# Reshaping a minibinder against an EthD family reductase

The site on this EthD family reductase from Pseudomonadota poses a mixed chemical problem. Its strands expose backbone groups that need hydrogen-bond partners, while aromatic and aliphatic side chains lie among charged ones. A binder has to cover the greasy surface without leaving polar groups stranded.

Target sequence: MAEQAQPADDAEAVVYVIYQGTPADRFDRGYYLERHLPLVMHAWGRHGLERLTAFFPALEAPGTVAVCECRFRDEASIERSFNSPECEAVMADITRYTDLRSIQLRARPLR

Starting minibinder, 87 residues: GKKRRSRVRRSEIAPVLAEKFTTMEPVYEATLDEKGRPVVKKTSETLLVPPALDDEEDLINFAIYMVAYRVLEESGAEEVEVEVTVN

Predicted structure:
């Protein structure tokens, strides 16, 4: 009988969005938490986005300004979300809280 | 954007993490409730992030290892595939 594995590494797919900058760069945490994250959950929850986790630095210093961990049901959900009609609104909303560029990392645990 | 794909094994991470990383807090989690409405709440989680770096390639490399470390620790897997897109 073939192993009916539920590899923990295949249960969810994760995307990290990392903003780099300095304390002088604008990153409106209030808007991000109160408007942007809810917008993204609404836009992509229907496409398999399950959870967003936002991390902020404890101390002011150049480096990582914010990180968002985006957990999707599966790999296809990531593709479906980024190719969705709602994606344009999500991306357009970014300038309301920051002008920083982001680095996106798509991570999938393997065996 | 430009994409790169890397496979990172657990054994590759330890040398990169020999240096002290900055912890991030506070942390907030957004989900949908039973009625499909977004909910945001504060949580007690931490994330290790790379130090401030001037070079974008160094930053990307450290970000790959940061993400790999977190995902491997959470999943228990031996290897993780990381695809990077810079925007």
């Amino acid at each position: 009988m073939a192993e009916q594995a539920q590899p923990a590494d295949d249960a969810e797919a994760v995307v990290y969005v990392i903003y780099q900058g300095t304390p002088a760069d604008r990153f409106d945490r209030g808007y991000y938490l109160e408007r942007h994250l809810p917008l993204v959950m609404h836009a992509w929850g229907r496409h398999g986005l399950e959870r967003l986790t936002a991390f902020f630095p404890a101390l002011e210093a150049p480096g990582t300004v914010a990180v968002c961990e985006c957990r999707f049901r599966d790999e296809a959900s990531i593709e479906r979300s980024f190719n969705s009609p709602e994606c344009e609104a999500v991306m357009a909303d970014i300038t309301r809280y920051t002008d920083l560029r982001s680095i996106q990392l798509r991570a999938r645990p393997l065996r | 954007g430009k994409k790169r794909r890397s496979r990172v094994r657990r054994s590759e991470i330890a040398p990169v993490l020999a240096e002290k990383f900055t912890t991030m807090e506070p942390v907030y989690e957004a989900t949908l409730d039973e009625k499909g409405r977004p909910v945001v709440k504060k949580t007690s989680e931490t994330l290790l992030v790379p130090p401030a770096l001037d070079d974008e390639e160094d930053l990307i490399n450290f970000a790959i290892y940061m993400v790999a470390y977190r995902v491997l620790e959470e999943s228990g897997a031996e290897e993780v595939e990381v695809e990077v897109t810079v925007n």

All structures and effects described here are model predictions, and none has been tested experimentally. Each candidate is made from the incumbent, the best design so far, and compared with it. Swaps always refer to the binder.

## The loops and the strand edges

The first candidate is p.Glu45Leu, which our model estimates leaves binding about unchanged. Binder Glu45 sits in a loop near the like charge of target Glu69. Leucine removes that apparent repulsion but finds no steady partner, and a few packing contacts disappear elsewhere. The starting design stays.

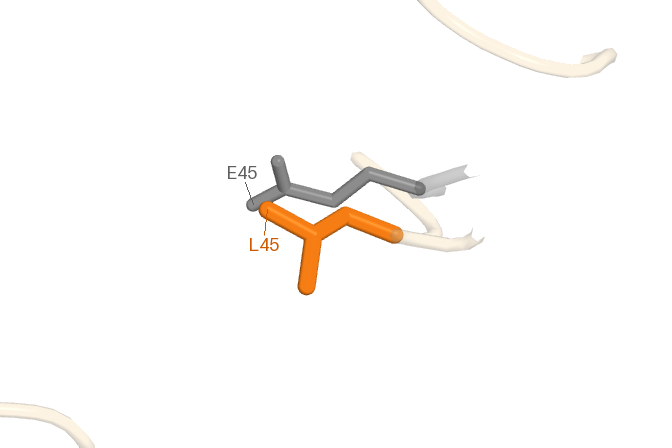
Close-up of p.Glu45Leu with the old binder laid onto the new pose, the old side chain gray and the new one orange; target residues, otherwise blue, are too distant to be drawn. These views use one predicted model apiece and draw its polar contacts as dashes; the text counts only contacts that most of the models share.

In terms of predicted binding, p.Glu45Lys/p.Leu59Ala is neither a gain nor a loss. The lysine only grazes target Phe55, while alanine in the binder's second helix gives up most of leucine's packing against target Gln20. The swaps could offset each other, but neither candidate suggests that the charge at binder position 45 matters much.

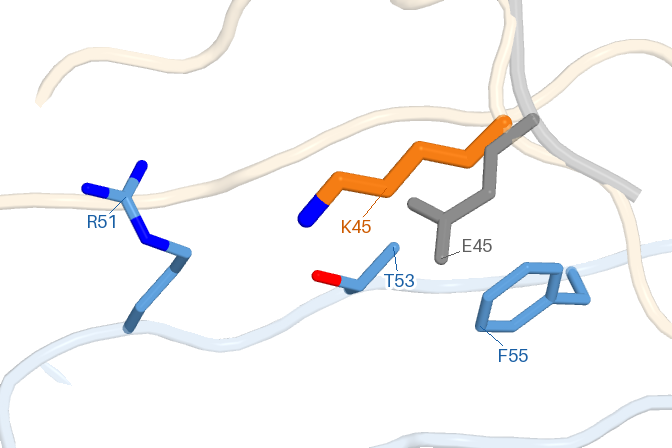
Close-up of p.Glu45Lys with target Arg51, Thr53 and Phe55.

The p.Pro26Gly variant's affinity is estimated to be higher than the incumbent's. This loop residue, just before the binder's second strand, makes a backbone hydrogen bond with target Phe56 in both versions. Elsewhere, binder Pro50 gains a backbone hydrogen bond to target Thr64, and binder Arg70 leaves target Phe55. Glycine's freedom may let the loop settle more comfortably than proline's ring allows. The swap is carried forward.

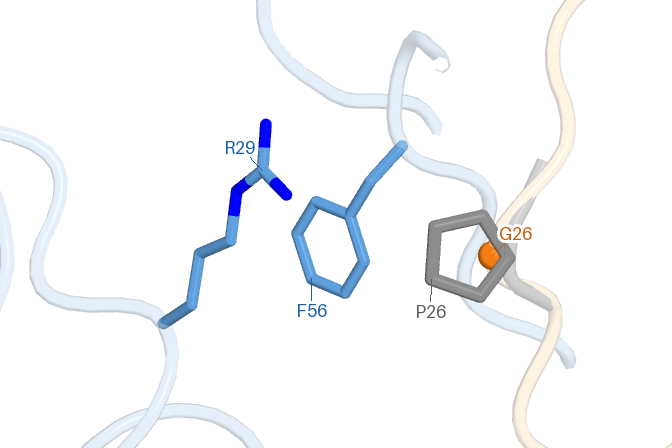
Close-up of p.Pro26Gly with target Arg29 and Phe56.

With p.Val27Met/p.Val82Glu/p.Asn87Asp, predicted affinity falls sharply. Methionine in the second strand keeps target Phe55 and adds Thr53. In the fourth strand, glutamate abandons valine's contact with target Leu105, and the binder's terminal residue switches its backbone pairing from target Ser102 to Gln104 as the pose shifts. A carboxylate would be costly to bury against leucine, although its share of the loss is not isolated.

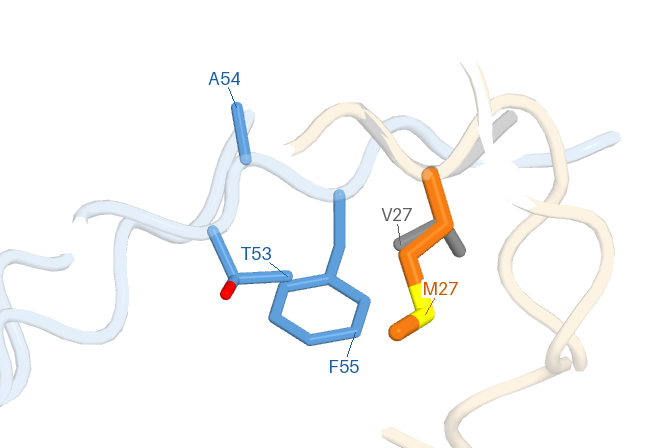
Close-up of p.Val27Met with target Thr53, Ala54 and Phe55.

Our model estimates that p.Arg7Glu makes little difference to binding. Either side chain in the binder's first strand rests against target Leu110. Since the charge reverses without evident cost, the contact probably uses the methylenes that both residues share. Arginine stays.

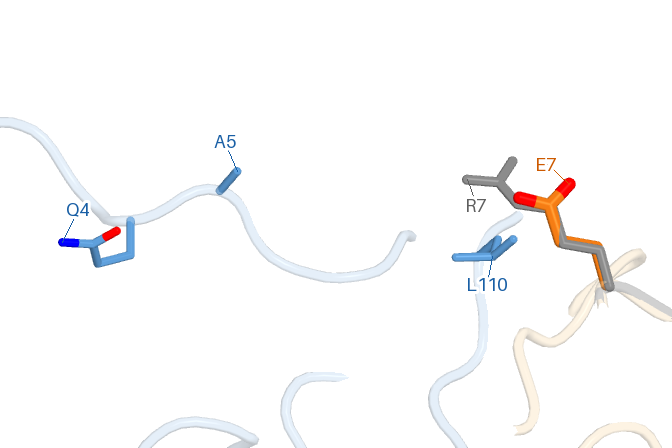
Close-up of p.Arg7Glu with target Gln4, Ala5 and Leu110.

## Around target Phe55, Phe56 and the following loop

For predicted binding, p.Met24Ala/p.Leu59Gln is an improvement over the incumbent. Binder Met24 spreads from its loop across target Phe55, Phe56, Pro57, Thr64, Ala66 and Val67, whereas alanine keeps only Phe55. Glutamine retains target Gln20 and exchanges Ile103 for Gly63. Meanwhile binder Glu25 gains a salt bridge with target Arg29, and binder Val49 reaches target Phe55 as other residues leave it.

A long list of contacts need not mean a comfortable fit. Trimming methionine may let the loops rearrange, and an amide may suit the polar surroundings of target Gln20 better than leucine does. Both swaps go forward, with their contributions unresolved.

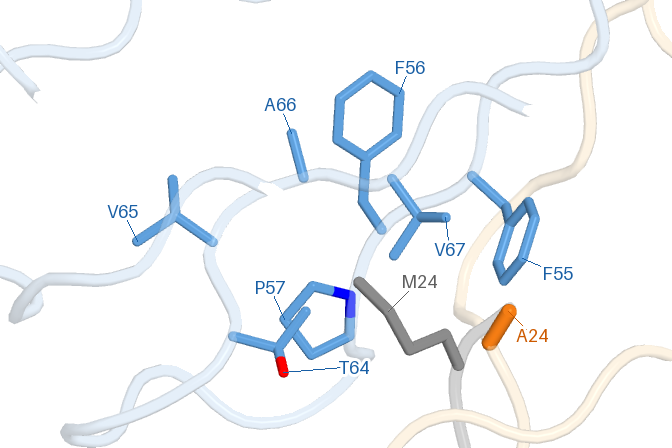
Close-up of p.Met24Ala with target Phe55, Phe56, Pro57 and Thr64 through Val67.

The affinity of p.Asp54Thr is estimated to be close to the incumbent's. Threonine turns this loop's glancing contact with target Pro62 into proper packing, apparently too small a gain to matter. It is not kept.

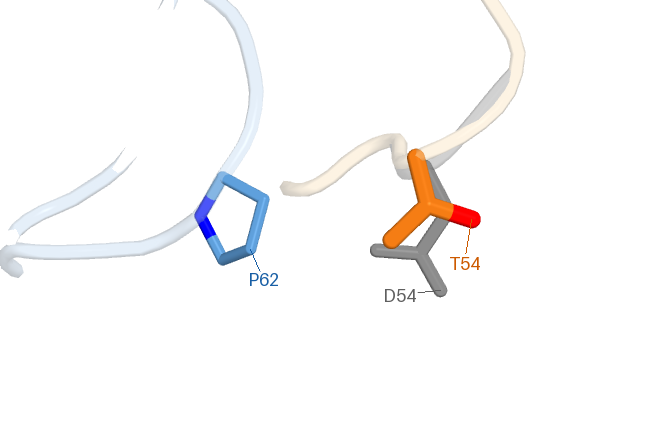
Close-up of p.Asp54Thr with target Pro62.

When the binder takes p.Tyr28Asn, its modelled affinity falls. Tyrosine in the second strand lies against target Leu33 and Phe56 while its backbone pairs with target Ala54. Asparagine preserves the pairing and the leucine contact but loses the phenylalanine. The missing aromatic packing is the likely cost, and new loop contacts elsewhere do not repay it.

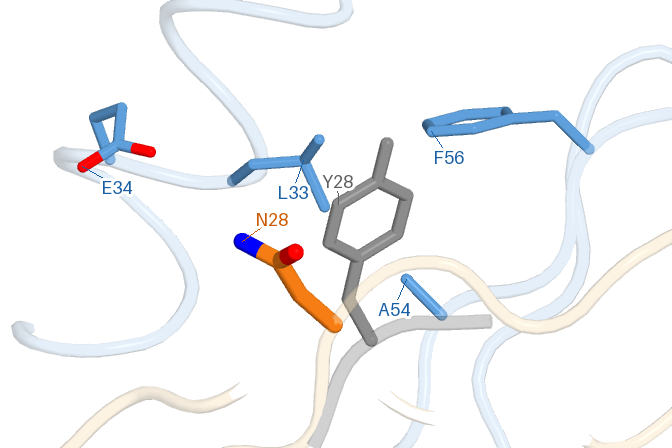
Close-up of p.Tyr28Asn with target Leu33, Glu34, Ala54 and Phe56.

## The target's C-terminal strand and sheet face

Tried on the present incumbent, p.Arg7Glu again leaves computed binding essentially unchanged. Glutamate takes over arginine's packing against target Leu110, so the indifference to charge holds in this background too.

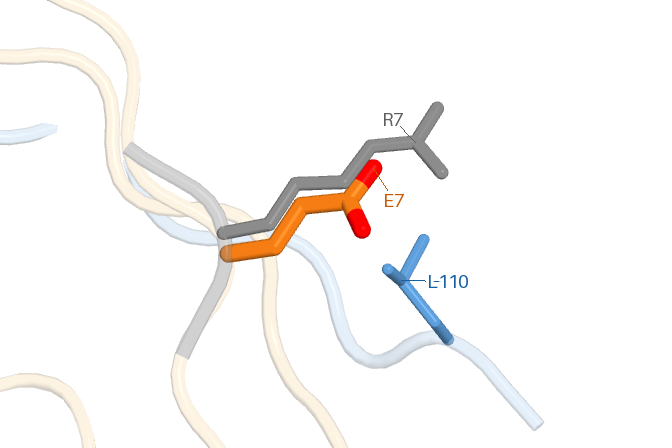
Close-up of p.Arg7Glu with target Leu110.

In terms of predicted binding, p.Ala24Leu/p.Val80Tyr/p.Thr85Leu is a large step backward. Binder Leu24 touches target Phe55, just as alanine does. Binder Val80, however, lies against target Ala107, Arg108 and Pro109, while tyrosine sits farther along, at Pro109, Leu110 and Arg111. The backbone partner of binder residue 85 likewise moves from target Gln104 to Arg106. The fourth strand seems to slip by two residues, perhaps because the ring cannot fit valine's space, though no single swap can be blamed.

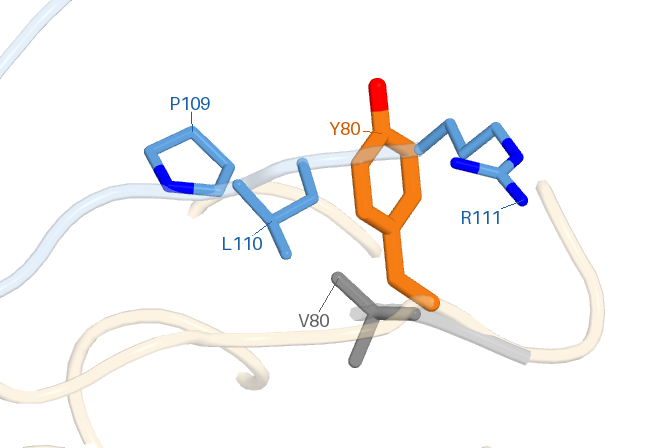
Close-up of p.Val80Tyr, with the old binder laid onto the new pose, beside target Pro109, Leu110 and Arg111.

The p.Arg70Phe variant's affinity is estimated to be far below the incumbent's. From the second helix, arginine packs against target Tyr16, hydrogen-bonds to it and forms a salt bridge with target Glu69. Phenylalanine contacts target Tyr16 and Phe55 but can make neither polar interaction, and the bridge from binder Glu29 to target Arg51 also disappears. Despite its aromatic neighbours, this spot appears to need a partner for the target's carboxylate.

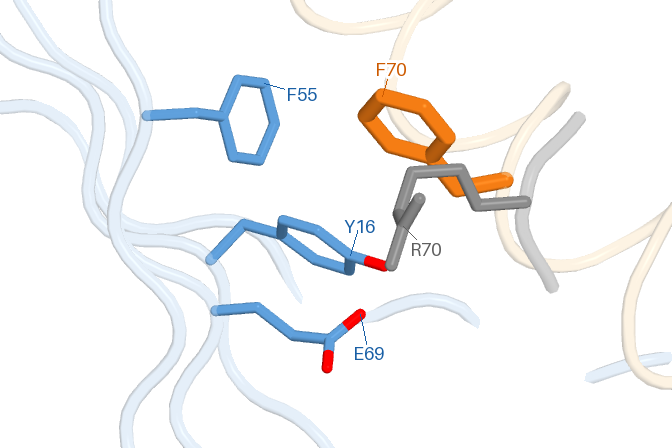
Close-up of p.Arg70Phe with target Tyr16, Phe55 and Glu69.

## The rim and the binder's fourth strand

With p.Ala14Glu/p.Thr23Glu/p.Leu47Ile, predicted affinity rises. Binder position 14, in the first helix, has no steady target contact before or after. In the loops, position 23 still only brushes target Ala58, and isoleucine covers target Phe55 as leucine does. The contacts do not explain the gain, though added negative charge or a stiffer, beta-branched loop residue might contribute. All three swaps enter the incumbent.

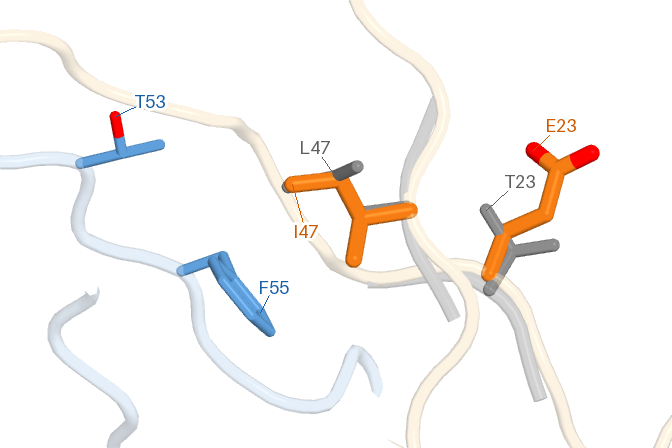
Close-up of p.Leu47Ile and p.Thr23Glu with target Thr53 and Phe55.

Our model estimates that p.Glu79His leaves binding much as it is. Histidine keeps the fourth strand's backbone bond and packing with target Leu110. The backbone bond to target Arg111 goes, as does the salt bridge from binder Glu81 to target Arg108, suggesting some tolerance at this end of the pairing. Glutamate remains.

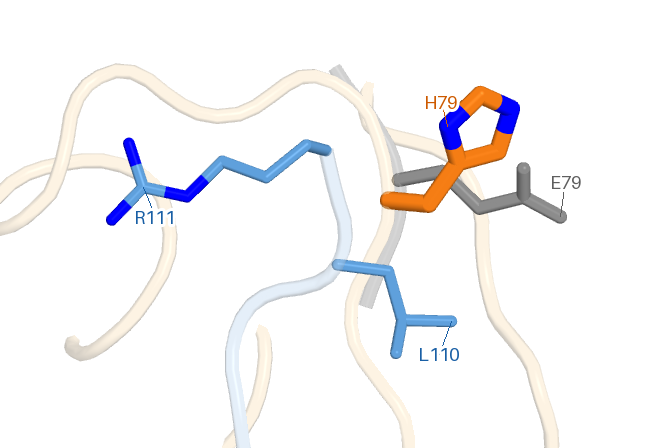
Close-up of p.Glu79His with target Leu110 and Arg111.

For modelled binding, p.Val49Ala/p.Asp54Glu/p.Val82Pro is a major setback. Alanine preserves the loop's contacts with target Phe55 and Pro57, and glutamate loses only a faint touch on target Pro62. Proline gives up target Leu105, and the pose shifts. Lacking an amide hydrogen and fitting poorly into strands, proline is the natural suspect, but it is not tested alone.

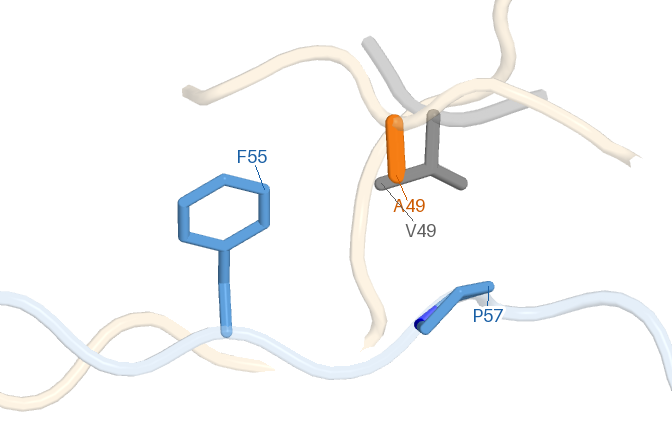
Close-up of p.Val49Ala with target Phe55 and Pro57.

The p.Ala52Pro variant's estimated affinity is about level with the incumbent's. Alanine skims target Ala61 and Pro62, while proline settles against Ala61. This loop evidently accommodates the ring without profiting from it, and alanine stays.

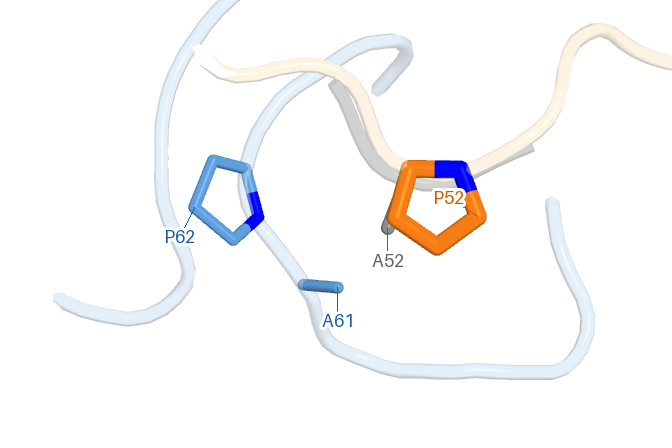
Close-up of p.Ala52Pro with target Ala61 and Pro62.

When the binder takes p.Val82Trp, its expected affinity drops. Valine packs against target Leu105, whereas the much larger indole makes only fleeting contact with target Leu105, Arg106 and Ala107. Binder Ile64 picks up the leucine, but binder Val80 loses target Pro109. This single swap suggests that hydrophobicity is not enough here, and that the side chain must also be compact.

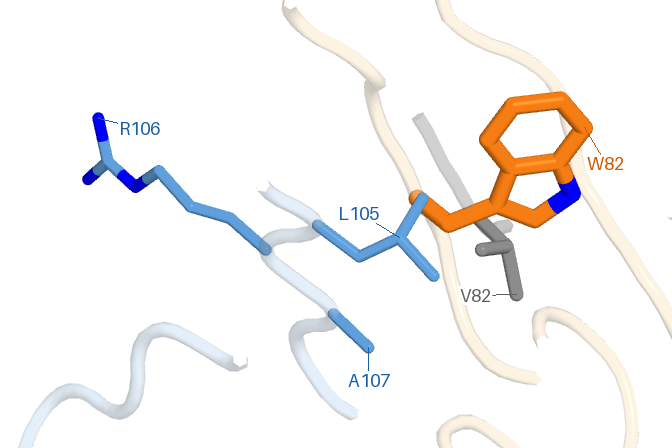
Close-up of p.Val82Trp with target Leu105, Arg106 and Ala107.

## The whole interface

The best design carries p.Ala14Glu/p.Thr23Glu/p.Met24Ala/p.Pro26Gly/p.Leu47Ile/p.Leu59Gln. It is predicted to bind far better than the start, with a confidently modelled interface.

Final sequence: GKKRRSRVRRSEIEPVLAEKFTEAEGVYEATLDEKGRPVVKKTSETILVPPALDDEEDQINFAIYMVAYRVLEESGAEEVEVEVTVN

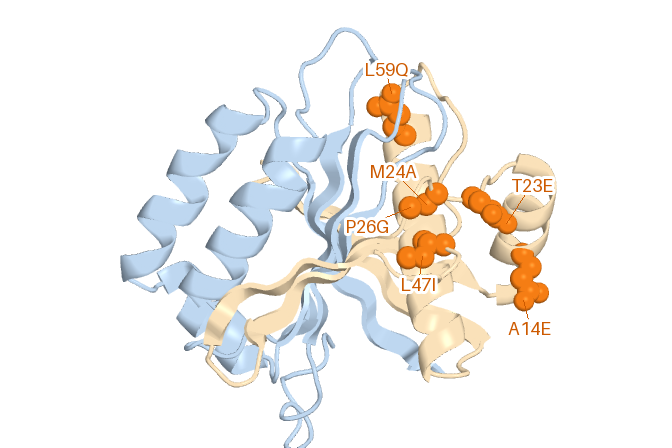
The whole final complex, with the target pale blue, the binder pale orange and side chains that differ from the start as orange spheres.

The predictions favor a binder that pairs backbone with two target segments: its second strand and preceding loop along target Leu52 to Phe56, and its fourth strand along target Gln104 to Arg111. The first pairing is supported by aromatic binder Tyr28 against target Leu33 and Phe56. The second suits compact hydrophobic residues, with binder Val82 against target Leu105 and, less certainly, binder Val80 near target Pro109. On the sheet face, the models favor binder Arg70 opposite target Glu69.

The predicted gains come mostly from designs with altered loops. Glycine at binder position 26 helps on its own, while Ala24 with Gln59, and Glu14 with Glu23 and Ile47, are supported only as groups. Binder positions 7, 45, 52, 54 and 79 tolerate the swaps tried. The predictions argue against removing the ring at 28, exchanging the charge at 70 for an aromatic, or adding bulk at 82. On the weaker evidence of combined swaps, they also disfavor bulk at 80 and an acid or proline at 82.